Scientist: The target is a YCII-related domain-containing protein from Kribbella: MAKYLILLTAPDHYNRWNAADETTRDQYLADLAAFTTAVRAHGTLHAVLPLLPTEPPTDLHGAYLVDLPDHSTADNLTKLLPSPCEIRECQDVGIPITA

The starting design is a 94-residue minibinder: SKRKKNISYIKKVLRKLAEKLKDEKNEELKKIIKAIEEEEDIEEFMKKVKELQELLQAYIPKEDDPDLAAIFLDLSYEFAMLEAEFREEKRKKS

Predicted starting complex, target first:
């Protein structure tokens, strides 16, 4: 078991989300739910970290903090996500500090 | 206006959350959702939405409902855009 930070990245996510119709939003949420289910089946979901938009804008809009068996499991499970993502293994240094 | 659109989207997400809670005994969440929908002061509205975010964040590690994490992310994106608009407006007036 290792801790992973899964960084959600998508170009112009906030504007694309606002422009999406209800069917698109519903499918997006269903995909997120499928990911959450899979994470809980293989490990632990510690946090969902929604991010504020920035100036200048970046593609990064959210994050998950999870425990999963290995990077290969994280690779497989993140394929369920409706957003591109980057997987980063956390150092084992204790509880993350939040402001 | 951008503010009214952001508020409208947040209320739409709250309706989705309320639908998910229809069969659950989550009275604390139902109470805060109703209070947000009825709030007319922007600063109190934002304060209550933040309180809802804190409650949802605390529930997510403990709950099996996969939709809760997804709805929380949706709500948080809509609220982030409202906060950004509010900060920008306040900056222009100071």

What is the site like?

Colleague: It spans target helices bearing Tyr14, Trp17, Leu32 and Arg40, and strands bearing Val48 and Pro50. Structures and outcomes here are all computed, with each mutation's effect inferred from a modelled interface. The starting binder has no reliable placement.

Scientist: Does Ala80 to Val, in the binder's fourth helix, strengthen its hold?

Colleague: No, predicted binding gets weaker. Neither version docks convincingly, so contacts can't say why.

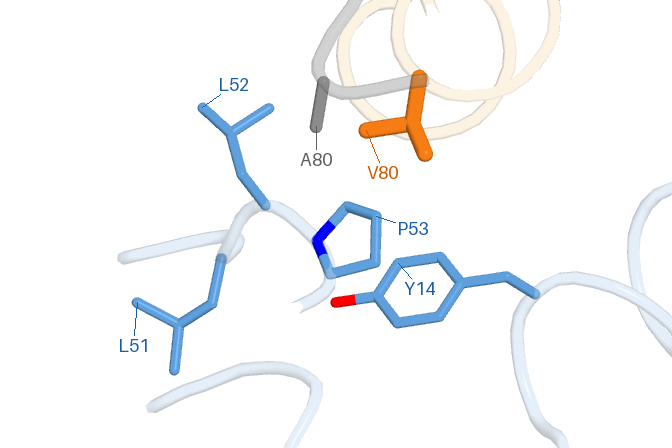
Ala80 to Val near target Tyr14 and Pro53, with the old side chain gray, the new one orange and target residues blue. Each close-up shows one of several predicted models, with close polar atoms joined by dashes; the description keeps to bonds found in a majority of the models.

Scientist: Does Leu73 to Met, in that helix, do anything to binding?

Colleague: Yes, it strengthens predicted binding and becomes the template, our best design so far. A definite pose emerges, with Met73 against target Leu32, Val48 and Pro50. Its flexible, unbranched chain may suit that hydrophobic patch.

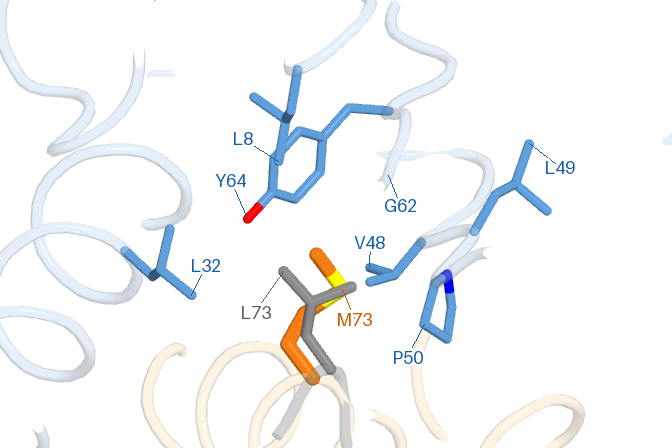
Leu73 to Met amid target Leu32, Val48 and Pro50.

Scientist: Does pairing Tyr9 to Met, in the first helix, with Ala80 to Val weaken binding?

Colleague: No, predicted binding strengthens, and both join the template. Met9 only grazes target Arg25, where tyrosine packed. Ala80 brushed target Leu52 and Pro53, while valine rests against Tyr14 and Pro53. Valine may help once a pose exists, but the credit can't be divided.

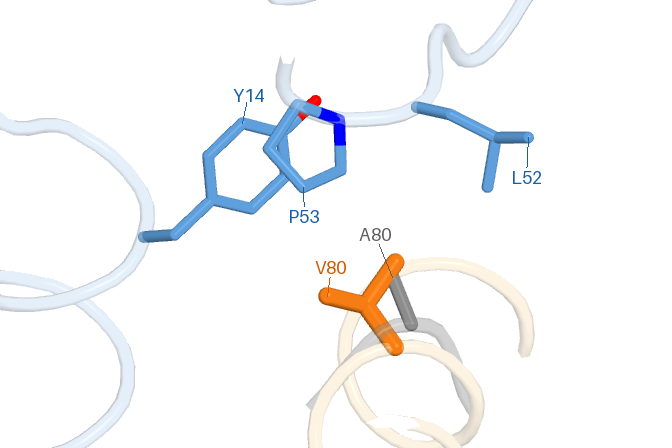
Ala80 to Val beside target Tyr14, Leu52 and Pro53.

Scientist: Does Ser76 to Lys, in the fourth helix, tighten the hold?

Colleague: No, predicted binding gets far weaker. Lysine keeps serine's contact with target Pro50 and hydrogen-bonds to Val48's backbone, but the pose shifts. Binder Lys16 loses its salt bridge to target Asp26, and binder Ile60 its bond to Arg40. A long, charged chain probably fits poorly here.

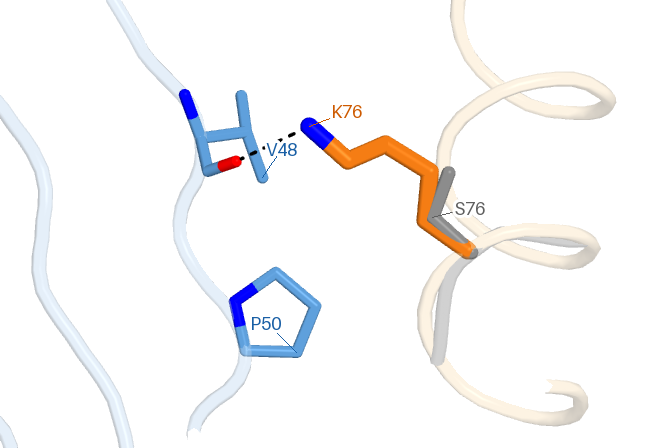
Ser76 to Lys by target Val48 and Pro50, with the old binder laid onto the new pose.

Scientist: Does Asp65 to His, in a loop, have any effect?

Colleague: Not really, it's predicted to be neutral, so Asp65 stays. Its backbone hydrogen-bonds to target Arg40, which histidine only skims. That bond seems dispensable.

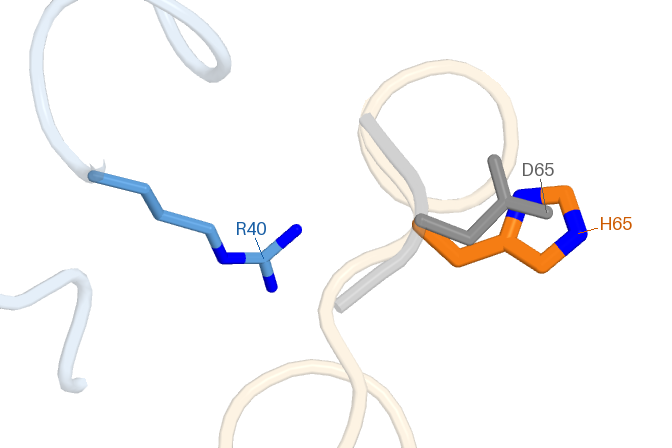
Asp65 to His near target Arg40.

Scientist: Does Ala70 to Ile, in the fourth helix, weaken binding?

Colleague: Yes, severely, in the prediction. Alanine nestles against target Leu29 and Ala33, while isoleucine leaves no trustworthy pose. There is probably too little room for it.

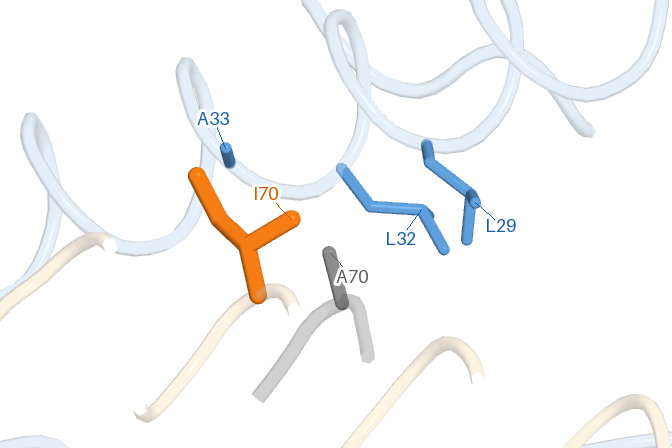
Ala70 to Ile facing target Leu29, Leu32 and Ala33.

Scientist: Does Ala84 to Arg, farther along that helix, strengthen the hold?

Colleague: Yes, predicted binding strengthens, and Arg84 enters the template. Alanine had no lasting contact, whereas arginine is long enough to hydrogen-bond to target Asn15.

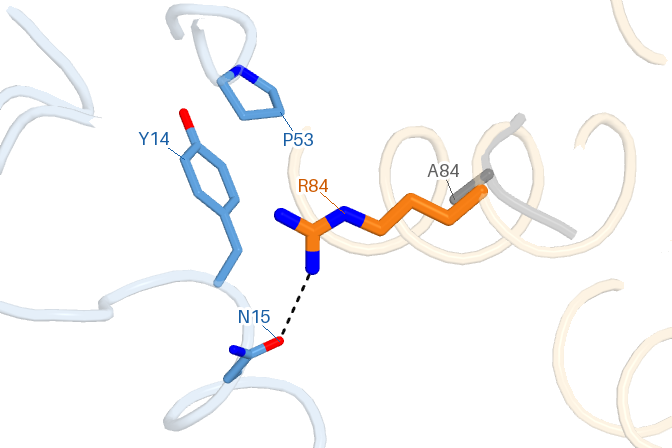
Ala84 to Arg near target Tyr14, Asn15 and Pro53.

Scientist: Does Val80 to Ile do anything in this trial?

Colleague: Yes, it weakens predicted binding. Isoleucine keeps valine's contacts with target Tyr14 and Pro53 and adds Leu52, so the contacts don't explain the decline.

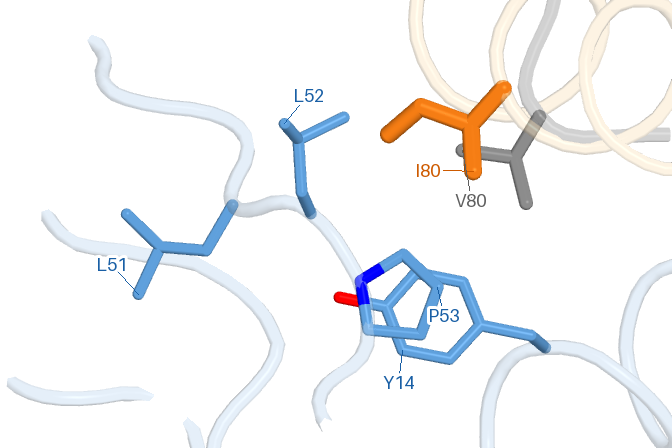
Val80 to Ile beside target Tyr14, Leu52 and Pro53.

Scientist: Does Ile60 to Met, in the third helix, weaken binding?

Colleague: Yes, predicted binding falls sharply. Methionine lies against target Val48, but Ile60's backbone hydrogen bond to target Arg40 disappears, as does binder Pro61's packing on target His46. Isoleucine's shape may position this stretch of backbone.

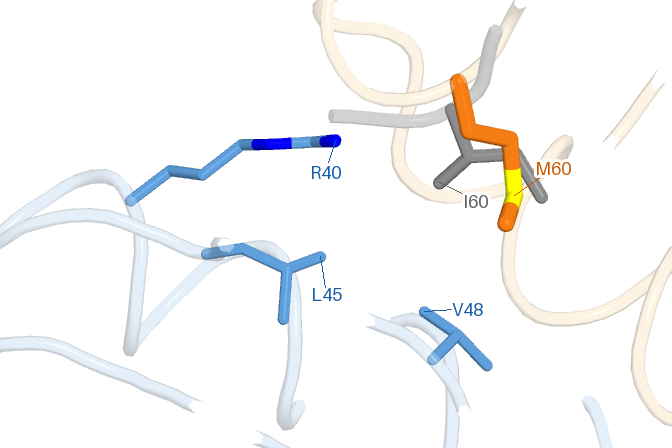
Ile60 to Met near target Arg40, Leu45 and Val48.

Scientist: Do Lys50 to Arg and Ile60 to Val, both in that helix, improve the hold?

Colleague: No, predicted binding gets far weaker, with no dependable pose. Lys50 had no stable target contact while Ile60 bonded to target Arg40, so valine is the likelier cause, though it isn't isolated.

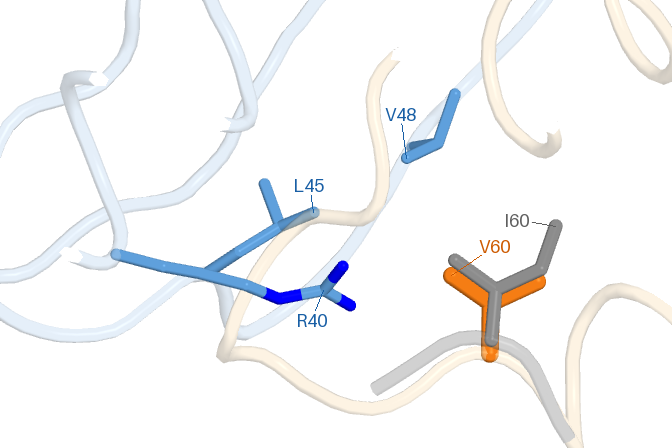
Ile60 to Val near target Arg40, Leu45 and Val48, with the variant laid onto the earlier pose.

Scientist: Do Pro61 to Ser, next door, and Tyr77 to Gly, in the fourth helix, affect binding?

Colleague: Yes, they greatly weaken it in the prediction, and the placement becomes uncertain. Pro61 sat against target His46. Tyr77 packed against target His13, Tyr14 and Trp17 and hydrogen-bonded to His61. Glycine removes that ring and tends to destabilize helices, though serine may contribute too.

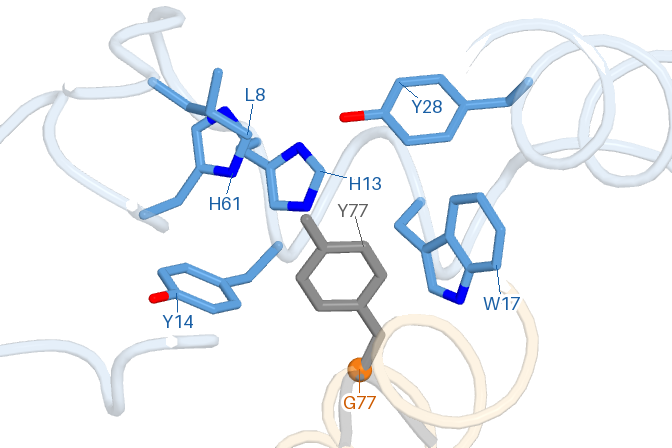
Tyr77 to Gly amid target His13, Tyr14, Trp17 and His61.

Scientist: Does Pro66 to Leu, at the start of the fourth helix, weaken binding?

Colleague: Yes, drastically, as modelled. Proline fits against target Ala33 and Thr37, while leucine yields no credible pose. A compact, rigid residue may suit this helix start.

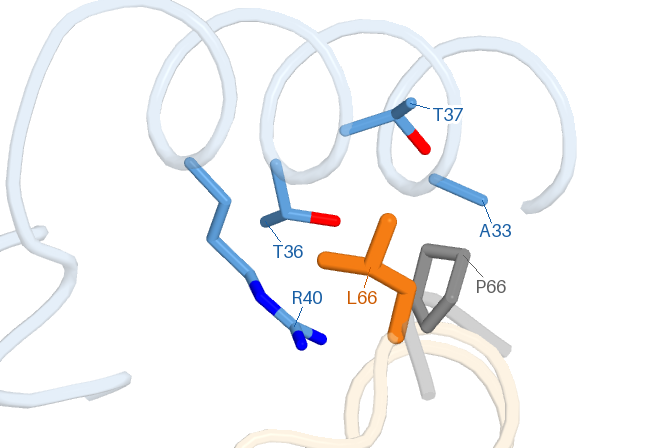
Pro66 to Leu by target Ala33, Thr36 and Thr37.

Scientist: Do Met9 to Tyr and Ile60 to Val strengthen the hold?

Colleague: No, predicted binding gets far weaker, and docking is unreliable. Met9 only grazed target Arg25, while Ile60 bonded to Arg40. Both pairs containing Val60 fare badly, which casts suspicion on it without clearing tyrosine.

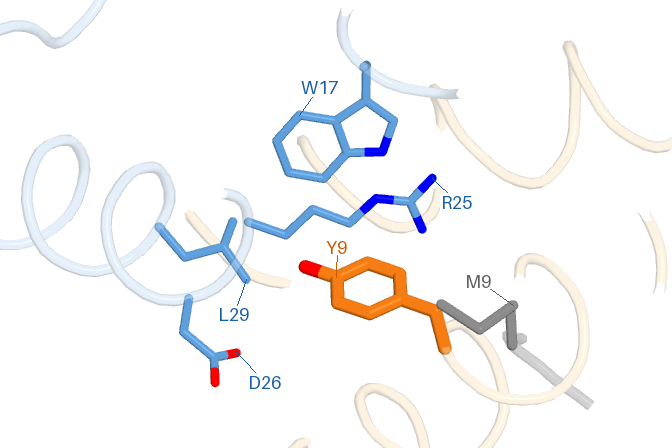
Met9 to Tyr near target Trp17, Arg25, Asp26 and Leu29.

Scientist: Does Arg84 to Tyr change anything?

Colleague: Yes, predicted binding weakens greatly. Arginine's hydrogen bond to target Asn15 gives way to no settled pose. Alanine docked without that bond, so the rigid ring itself may fit badly.

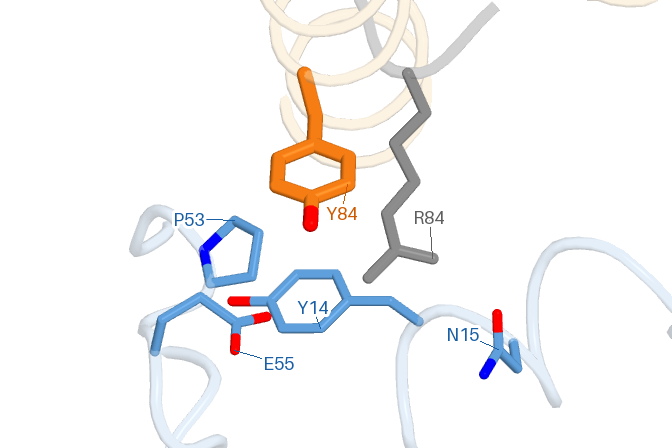
Arg84 to Tyr near target Tyr14, Asn15 and Pro53.

Scientist: Do Ser76 to Thr and Arg84 to Met weaken binding?

Colleague: Yes, by a wide margin in the prediction. Threonine touches target Pro50 as serine did, while methionine trades the hydrogen bond to target Asn15 for packing on Pro53. The lost bond or threonine's added bulk could be responsible.

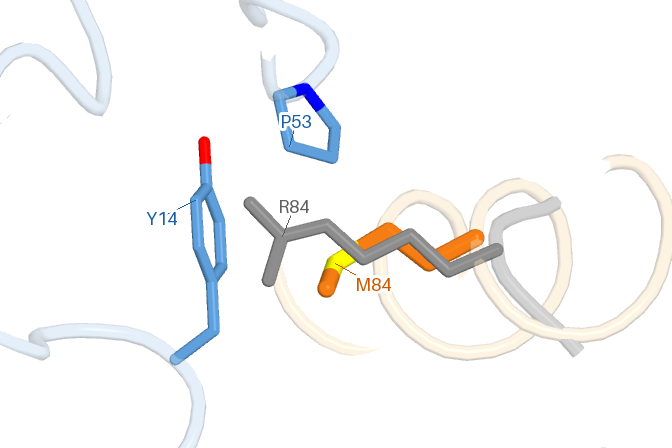
Arg84 to Met near target Tyr14 and Pro53, with the old binder laid onto the new pose.

Scientist: Do Asp74 to Val and Tyr77 to Phe, both in the fourth helix, strengthen the hold?

Colleague: Yes, predicted binding strengthens, and both enter the template. Aspartate touched target Leu29, and valine also reaches Trp17. Phenylalanine gives up tyrosine's hydrogen bond to target His61 but packs against it, adds Tyr28, and keeps His13, Tyr14 and Trp17. Shedding a charge and a hydroxyl plausibly suits this largely nonpolar surface, though neither mutation is tested alone.

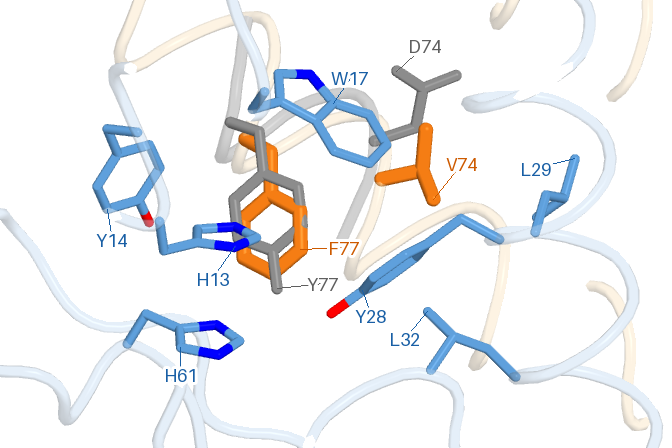
Asp74 to Val and Tyr77 to Phe among target Tyr14, Trp17, Tyr28, Leu29 and His61.

Scientist: Does Pro61 to Ala do anything to binding?

Colleague: Not really, the prediction is about level, and Pro61 stays. Proline now just brushes target Leu45 and His46, and alanine only His46. Binder Glu63 and Asp65 lose their backbone bonds to target Arg40 at little apparent cost.

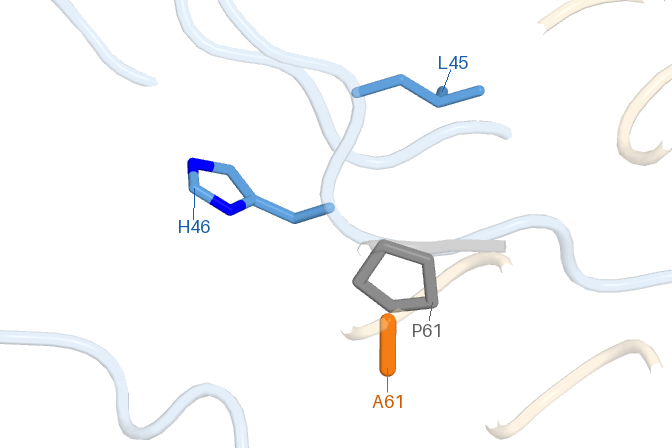
Pro61 to Ala beside target Leu45 and His46.

Scientist: Does Pro66 to Ala weaken binding?

Colleague: Yes, it's predicted to. Alanine keeps proline's packing on target Thr36 and Thr37 and its backbone bond to Thr36. However, binder Ile60 loses target Arg40 and Val48, and binder Lys16 loses Asp26. With both a larger and a smaller residue faring worse, proline's rigidity probably matters.

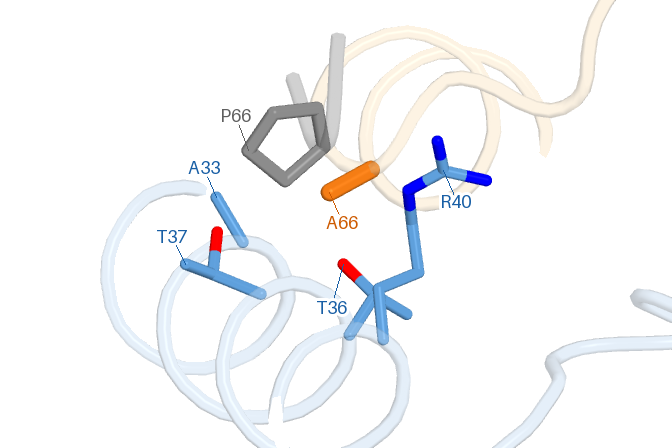
Pro66 to Ala by target Thr36, Thr37 and Arg40.

Scientist: Which design is best overall?

Colleague: The template carrying Met9, Met73, Val74, Phe77, Val80 and Arg84. Its modelled interface is confident, and its predicted binding far exceeds the starting design's.

Its sequence is: SKRKKNISMIKKVLRKLAEKLKDEKNEELKKIIKAIEEEEDIEEFMKKVKELQELLQAYIPKEDDPDLAAIFMVLSFEFVMLEREFREEKRKKS

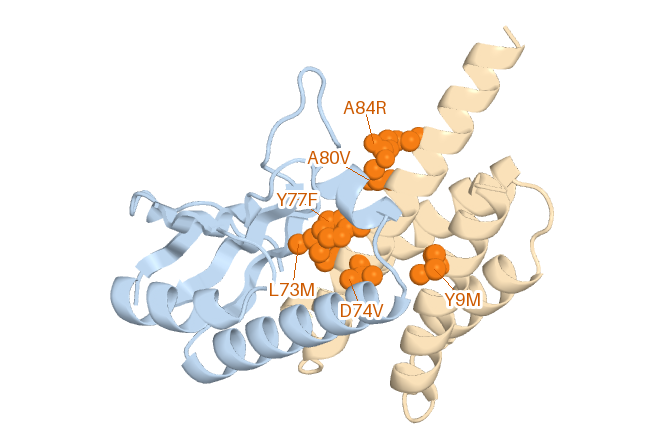
The final complex, with the target pale blue, the binder pale orange and side chains differing from the start as orange spheres.

Scientist: So what does this target want from a binder?

Colleague: The predictions favor a hydrophobic face on the binder's fourth helix. Flexible Met73 meets target Leu32, Val48 and Pro50, aromatic Phe77 sits among His13, Tyr14, Trp17 and Tyr28, and Val74 and Val80 flank it. They also favor small residues at binder positions 70 and 76, proline at 66, and isoleucine at 60, whose backbone bonds to target Arg40.

Around that core, they favor long polar side chains, with binder Arg84 reaching target Asn15. Binder Lys12, Lys16 and Glu78 form modelled salt bridges to target Glu22, Asp26 and Arg25, though no trial mutates them. Binder positions 61 and 65 look more tolerant.

The predictions argue against bulk at binder position 70, lysine at 76, going beyond valine at 80, tyrosine at 84, and replacing Ile60 or Pro66. An added contact does not reliably mean stronger predicted binding.